# Nanobody mutations at a mixed polar and hydrophobic site

The site considered here, on gamma-L-glutamyl-butirosin B gamma-glutamyl cyclotransferase from Bacillota, mixes aromatic rings and methionine with lysines and glutamates. A binder must cover the nonpolar surface while leaving the neighbouring charges either paired or exposed to water.

Target sequence: MNKKINVFVYGSLREGFFNYDKYLKGKVISIKPSKIHNMVIYHMPYKGYPALLKGTGTVYGEIMEINPEIYDETMKAMDEMEGFISENNPQNEYEKKLLKVEHLDDKKTEQCYVYFYNKHIDPNFSNKAVLISHGDWVNHMCESEKTSKI

Starting nanobody: QVQLVESGGGLVQPGGSLRLSCAASGFTFSGYGMNWVRQPPGKGLEWVSGIGKGGRIITYADSVEGRFTIIRDNDKKMVYLQMTSLKTEDTAVYYCAREIGRGARDWEDVLSVEGQGTQVTVSS

Structure prediction before any mutation:
């Protein structure tokens, strides 16, 4: 029996966010603080969510271990939310890739599914996307919310 | 031009039923999660229910779970809210809303209310 592959989330699906409550709450059996190397994360204000791309930085998130009994339906729902239609589909908004992710606590690594942005179909990306230099969507959104509330 | 047009509200007695409709236009309807929010008299907006863009994920506020059912029809670009066992506390203007800021923590920053709403009054 093969172990189900975990998912690394770095943006809207992180614990404490609307999409975590919608797609993952009550469906995961463990959450592990983690990071992925050689990646950068952008805020896309014109869309209201992040984009993960290759780069020279580190991006922080969590590994979600999904309950094996509901894994396929949970993954299908996340794929639909992320606009992943099928492997190698040029219309995919995000590509689902298998990438090495490092645990924050013990530094061990594991292969996880990661939703990687397809900037090539987004004509606004180069002009409107904003780099998050520290690589952490949670901290970024805390900073943005304080500014907006003034 | 994005439009959300709510209808189906009215006056109903406690324990009654209503079905609200939301007609969407001006955007790719199947690409967005859709929600219902409501504004009780003299109060702010409160979230009621949501449905994911594929229709697989359905969520309800605790106060309406078991009584309300959200439905979407991507072909007709419609969202519905089937309400049963209505209570006086359900009196509000009901709005449908699309998810535009889904990277935010709270639904107030995730959802865009764009229509005039439909009044639901639950009264003896």
């Amino acid at each position: 029996m093969n172990k189900k592959i975990n998912v690394f989330v770095y943006g809207s699906l992180r614990e404490g966010f609307f999409n975590y409550d919608k797609y993952l709450k009550g469906k995961v059996i463990s959450i592990k603080p983690s990071k992925i190397h050689n990646m950068v994360i952008y805020h896309m204000p014109y869309k209201g969510y992040p984009a993960l791309l290759k780069g020279t930085g580190t991006v922080y998130g969590e590994i979600m271990e999904i309950n094996p009994e509901i894994y396929d339906e949970t993954m299908k729902a996340m794929d639909e939310m992320e606009g992943f239609i099928s492997e190698n589909n040029p219309q995919n908004e995000y590509e689902k890739k298998l990438l090495k992710v490092e645990h924050l606590d013990d530094k061990k690594t594991e292969q996880c599914y990661v939703y990687f942005y397809n900037k090539h179909i987004d004509p606004n990306f180069s002009n409107k996307a904003v780099l998050i230099s520290h690589g952490d969507w949670v901290n970024h959104m805390c900073e943005s919310e304080k500014t907006s509330k003034i | 031009q994005v439009q959300l047009v709510e209808s189906g509200g009215g006056l109903v007695q406690p324990g009654g039923s209503l079905r609200l409709s939301c007609a969407a236009s001006g955007f790719t309807f199947s690409g967005y999660g859709m929600n219902w929010v409501r504004q009780p008299p003299g109060k702010g907006l409160e979230w009621v229910s949501g449905i994911g863009k594929g229709g697989r994920i359905i969520t309800y506020a605790d106060s309406v779970e078991g009584r309300f059912t959200i439905i979407r029809d991507n072909d007709k670009k419609m969202v519905y809210l089937q309400m049963t066992s209505l209570k006086t506390e359900d009196t509000a203007v009901y709005y449908c809303a699309r998810e535009i800021g889904r990277g935010a923590r709270d639904w107030e920053d995730v959802l865009s209310v764009e229509g005039q709403g439909t009044q639901v009054t639950v009264s003896s």

All structures and outcomes come from computational prediction, with nothing measured in a laboratory. Residues are numbered sequentially along each chain, without an antibody numbering scheme.

In the starting complex, the binder's second complementarity-determining region (CDR2) lies against the target's helical residues K22, Y23, K76, A77, E80 and M81. CDR3 gathers around target F18 and reaches G48 and Y49. Each step compares one binder mutation with the baseline, the best design up to that point.

## 1. G101N

In CDR3, G101N ranks far better than the starting design and becomes the baseline. Glycine grazes target K47 and G48, whereas asparagine grazes only G48, and binder K53 stops packing against target E80. These contacts do not explain the gain. One possibility is that replacing a flexible glycine steadies the loop.

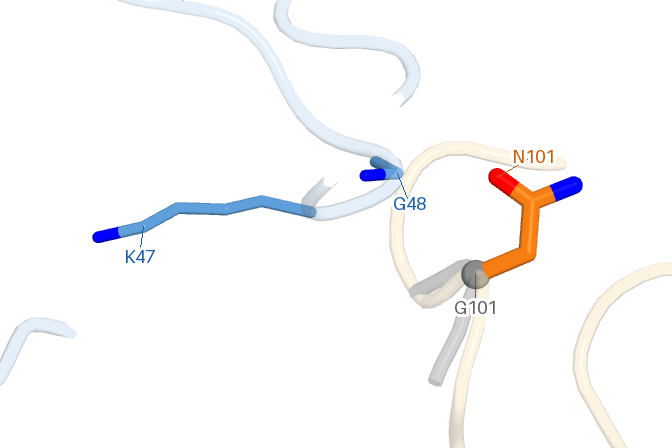
G101N beside target K47 and G48, with the old side chain in gray, the new one in orange and target residues in blue. Throughout, dashed lines are the polar contacts of just the one model drawn; some don't hold up in repeat predictions, and the text doesn't count them.

## 2. G52E

The CDR2 mutation G52E is predicted to be severely damaging, and the baseline stands. G52 sits just within reach of target K22 and Y23, and with glutamate there the binder cannot be placed reliably. A long, charged side chain may be hard to accommodate so close to the target helix.

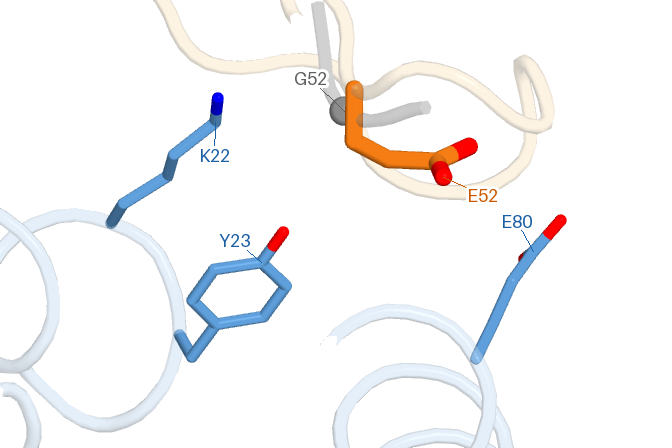
G52E with target K22, Y23 and E80.

## 3. G54Y

G54Y, in the same loop, ranks much worse and is dropped. Tyrosine rests against target E80, which glycine only brushes, but binder K53 loses both its packing and its hydrogen bond with target M81. Binder R56 also trades packing against target K76 for a close approach of like charges. The ring appears to gain its contact by disturbing its neighbours.

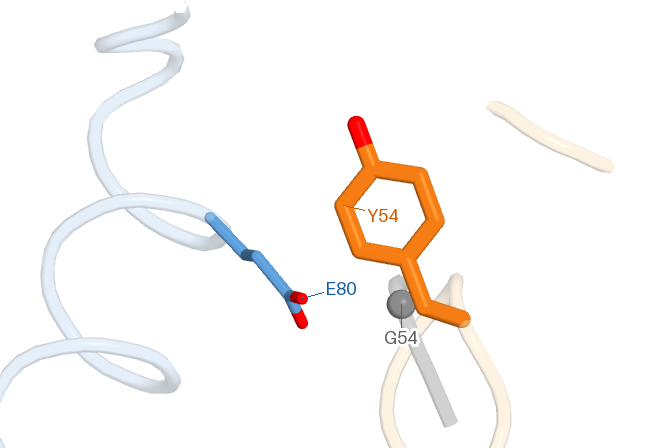
G54Y next to target E80.

## 4. D109S

D109S in CDR3 is predicted to be tolerated, ranking about level with the baseline. Aspartate lies near the similarly charged target E145, while serine has no persistent target contact. Removing the apparent repulsion brings no clear benefit, perhaps because water already screens it. The baseline keeps D109.

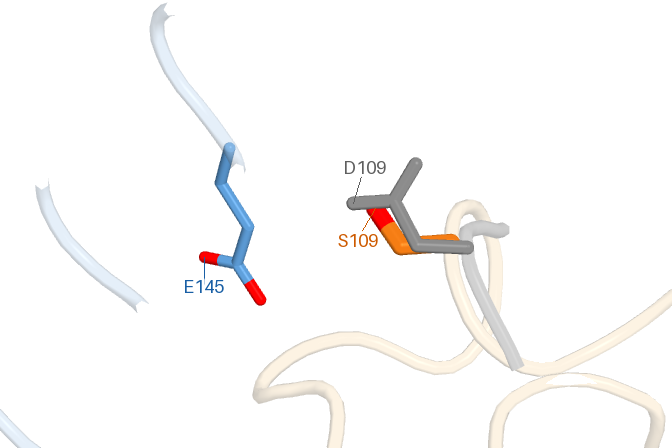
D109S and target E145.

## 5. V110S

At the adjacent position, V110S is predicted to diminish binding sharply and is not kept. Valine is one of several binder side chains pressed against target F18, and the serine variant has no dependable modelled pose. A small hydroxyl-bearing group is probably a poor substitute for branched hydrocarbon against a phenyl ring.

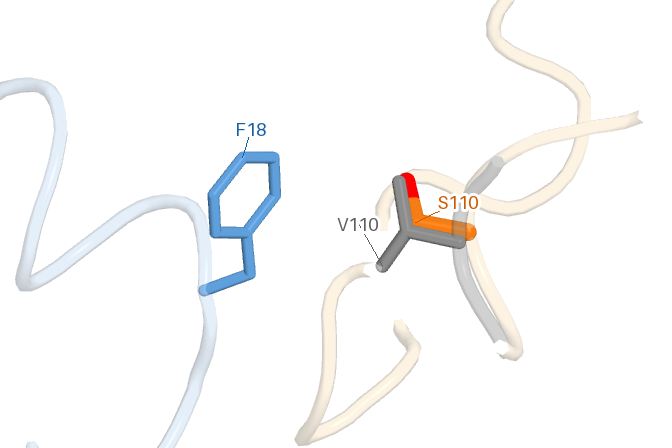
V110S beside target F18.

## 6. W107V

W107V, also in CDR3, ranks far below the baseline, so tryptophan stays. W107 likewise lies against target F18, and its replacement leaves the binder's placement uncertain. Since valine is also nonpolar, hydrophobicity alone seems insufficient here. The broad indole ring may be needed to cover F18 or to support the loop.

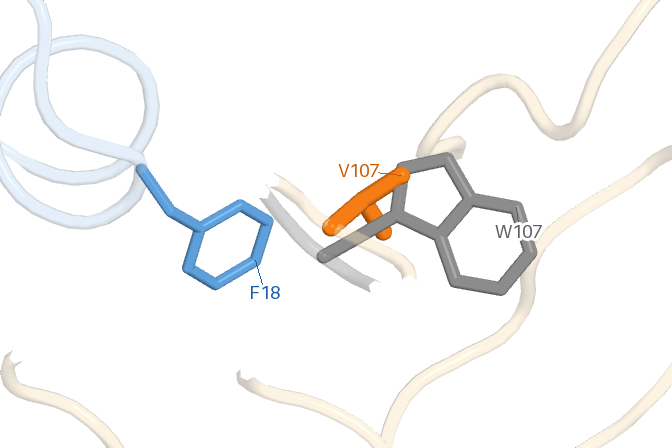
W107V beside target F18.

## 7. R56L

R56L in CDR2 is predicted to be advantageous and joins G101N in the baseline. Arginine packs against target K76 and A77 and forms a salt bridge with E80. Leucine gives up that bridge but packs against all three, and the backbone of binder G54 gains a hydrogen bond to E80. Lysine and glutamate have hydrocarbon stems, which together with alanine plausibly offer leucine a nonpolar seat.

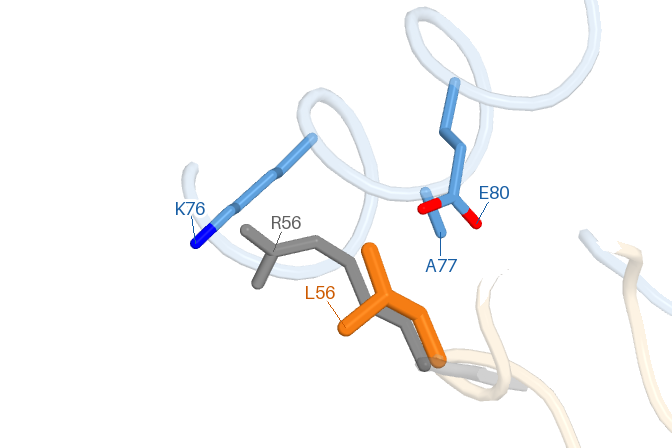
R56L with target K76, A77 and E80.

## 8. N35L

N35L, where CDR1 meets the framework, ranks much worse than the new baseline and is set aside. Asparagine makes only glancing contact with target F18, yet the leucine variant yields no reliable complex. So slight a contact does not account for the loss, and N35 may instead help support the binding loops.

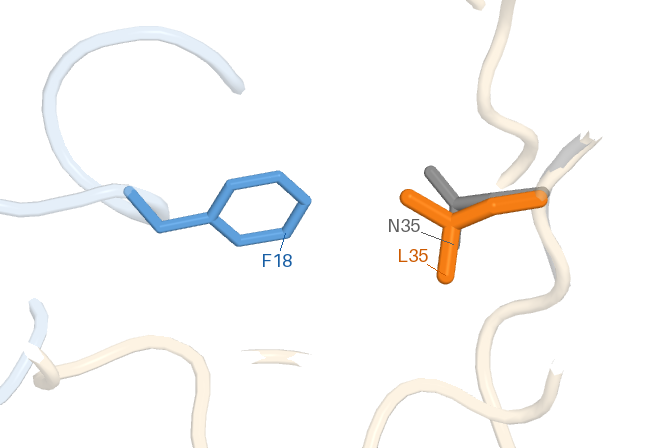
N35L near target F18, with the variant laid onto the earlier design's pose.

## 9. G52E

G52E, now on the baseline containing L56, is again predicted to be highly damaging and is discarded. Glycine still skims target K22 and Y23, and glutamate again leaves the pose unresolved. Crowding remains a plausible cause, possibly compounded by repulsion from nearby target E80.

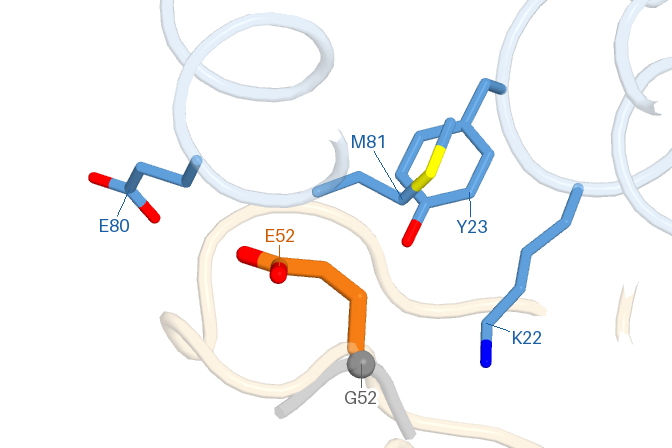
G52E among target K22, Y23, E80 and M81.

## 10. R105V

The CDR3 mutation R105V is predicted to diminish binding greatly, and arginine is retained. R105 lies against target F17 and shares a backbone-to-backbone hydrogen bond with F18. The valine variant cannot be positioned with confidence. Although valine has the same backbone groups, its short, branched side chain may lose the F17 contact or shift the loop out of register.

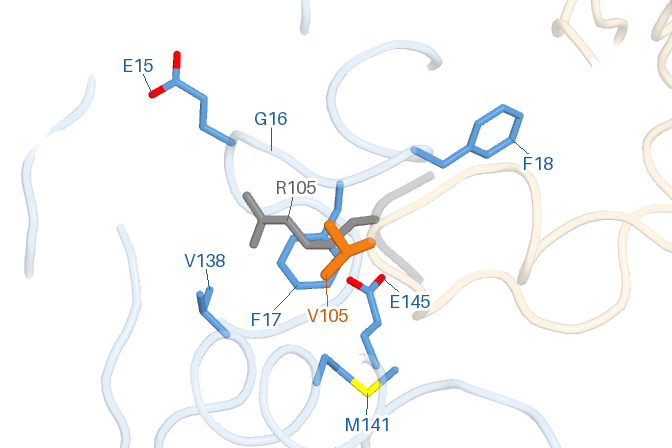
R105V with target E15, G16, F17, F18, V138, M141 and E145.

## 11. I57N

I57N in CDR2 ranks far worse, leaving the baseline unchanged. Isoleucine contacts target K22, Y23 and A77, while asparagine keeps only the first two. The penalty could reflect either the missing A77 contact or the cost of placing a polar amide in a largely nonpolar space.

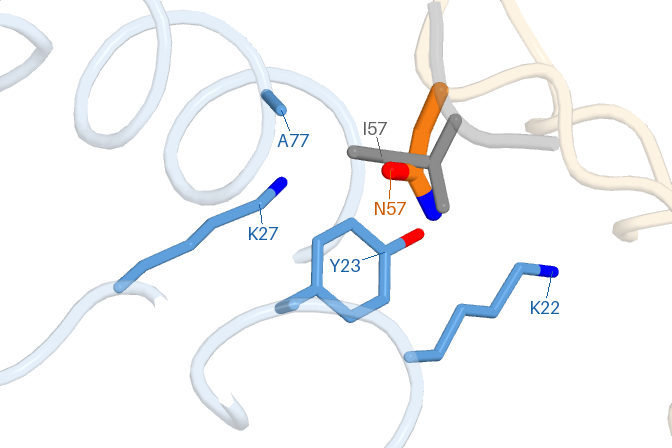
I57N with target K22, Y23, K27 and A77.

## 12. G54Y

G54Y, this time alongside L56, is predicted to be strongly damaging and is not adopted. In this baseline the G54 backbone hydrogen-bonds to target E80, and with tyrosine no trustworthy pose emerges. The losses in both backgrounds suggest that this turn needs the small size or backbone freedom of glycine.

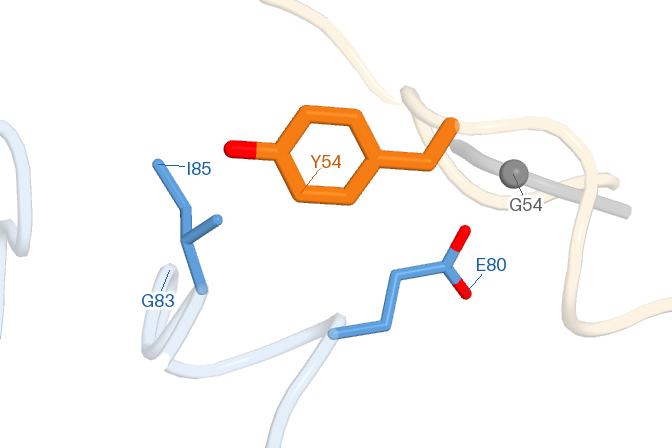
G54Y with target E80, G83 and I85.

## 13. I57A

I57A is predicted to boost binding and is carried forward with G101N and R56L. Alanine keeps the contacts with target K22 and Y23 and loses the one with A77, just as asparagine does. The A77 contact therefore seems dispensable, and the result in step 11 more likely reflects the amide's polarity or shape. The contacts do not show why alanine outranks isoleucine, though a methyl group may let the loop settle more easily.

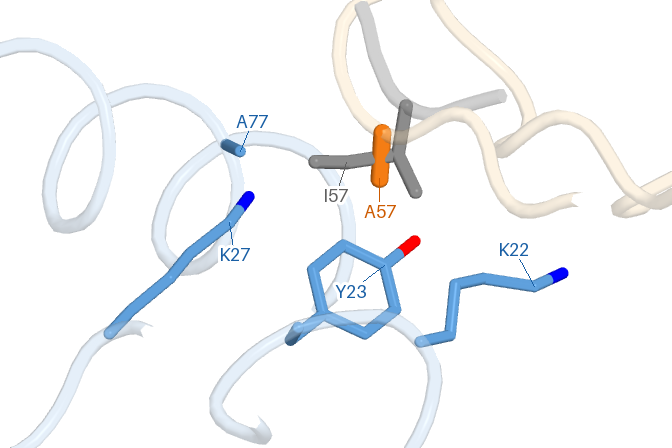
I57A with target K22, Y23, K27 and A77.

## 14. G52S

G52S ranks about the same as the updated baseline, which keeps glycine. In place of glycine's marginal contacts, serine packs against target Y23 and hydrogen-bonds to E80. Meanwhile, binder K53 loses its hydrogen bond and packing with target M81, so gains and losses may cancel. The position apparently accepts a small neutral side chain much more readily than glutamate.

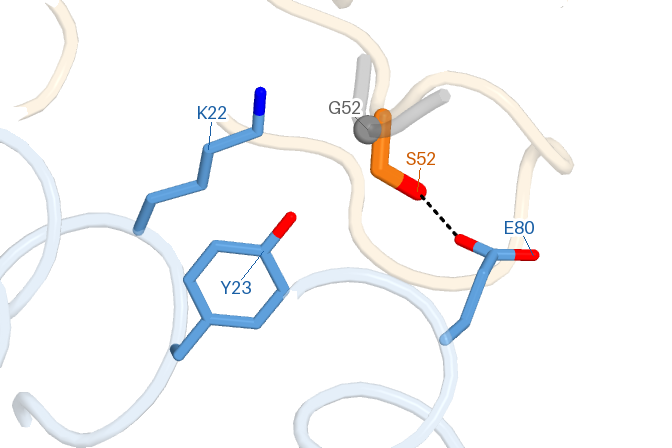
G52S with target K22, Y23 and E80.

## 15. R102G

In CDR3, R102G ranks worse and is not carried forward. Arginine lies against target Y49 and M81 and donates a hydrogen bond to the M81 backbone. Glycine replaces these with a hydrogen bond from its own backbone to target N19, which seems too little to offset the loss of a long side chain offering both packing and polar contact.

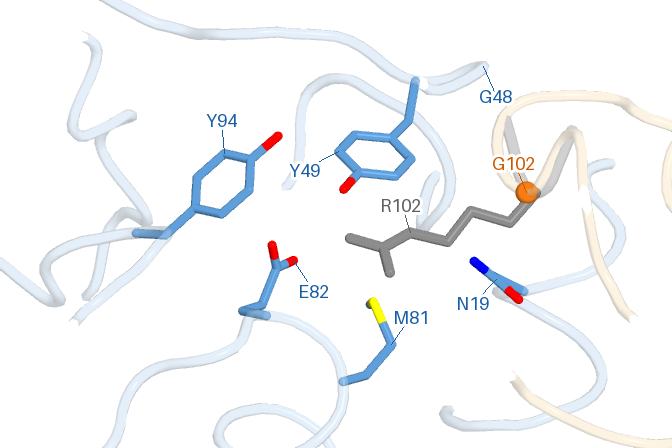
R102G with target N19, G48, Y49, M81, E82 and Y94.

## 16. L56K

L56K in CDR2 is predicted to be very damaging, so leucine remains. Lysine forms a salt bridge with target E80 and still touches K76, but loses leucine's packing against A77 and E80. Both arginine and lysine make this bridge and both rank below leucine. Nonpolar coverage thus appears more valuable here than a positive charge, which must also sit near target K76.

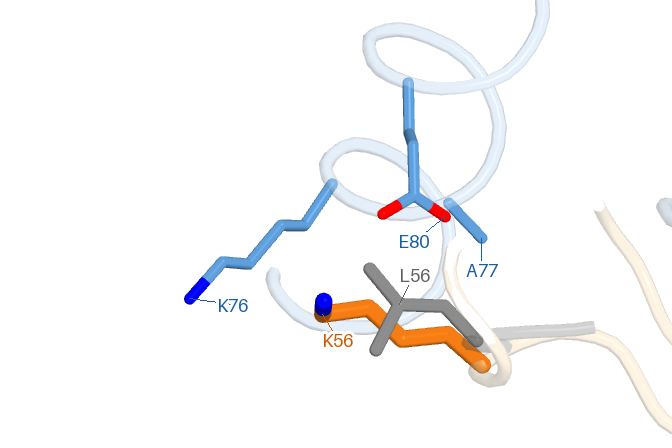
L56K with target K76, A77 and E80.

## The resulting design

The best design overall combines R56L, I57A and G101N, and ranks far better than the start. Its interface is predicted with confidence, although real binding is untested.

Final nanobody: QVQLVESGGGLVQPGGSLRLSCAASGFTFSGYGMNWVRQPPGKGLEWVSGIGKGGLAITYADSVEGRFTIIRDNDKKMVYLQMTSLKTEDTAVYYCAREINRGARDWEDVLSVEGQGTQVTVSS

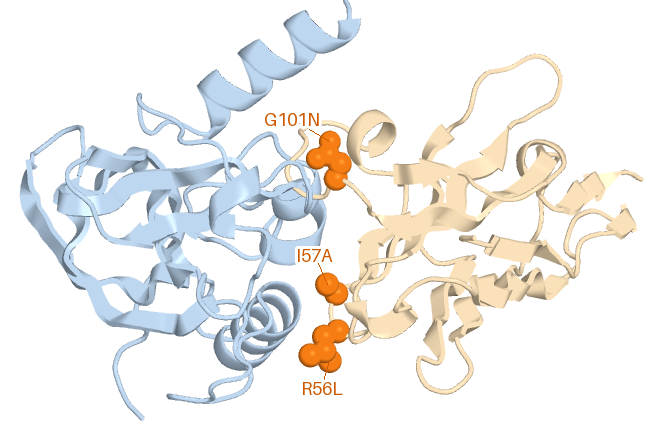
The whole final complex, with the target in pale blue, the binder in pale orange and the side chains changed by R56L, I57A and G101N as orange spheres.

## What this target wants from a binder

Around target F18, the predictions favor a large aromatic residue at binder position 107 and a nonpolar one at 110. They also favor long side chains nearby, with binder R105 against target F17 and binder R102 against target Y49 and M81. Asparagine is preferred to glycine at 101 and to leucine at 35, for reasons the contacts leave open, while 109 accepts aspartate or serine.

Along the helices facing CDR2, the predictions favor nonpolar side chains of suitable size: leucine at 56 across target K76, A77 and E80, and alanine at 57 against target K22 and Y23. Position 54 does best as glycine, and 52 as glycine or serine. The modelled interface also pairs binder K53 with target M81, binder E99 with target F18 and K22, and binder G103 with target G48 and W137, although no mutation tests these positions.

The changes to avoid, on these predictions, are positive charge at 56, a polar amide at 57, bulky side chains at 52 or 54, and shortening the CDR3 side chains that cover the target's aromatic rings.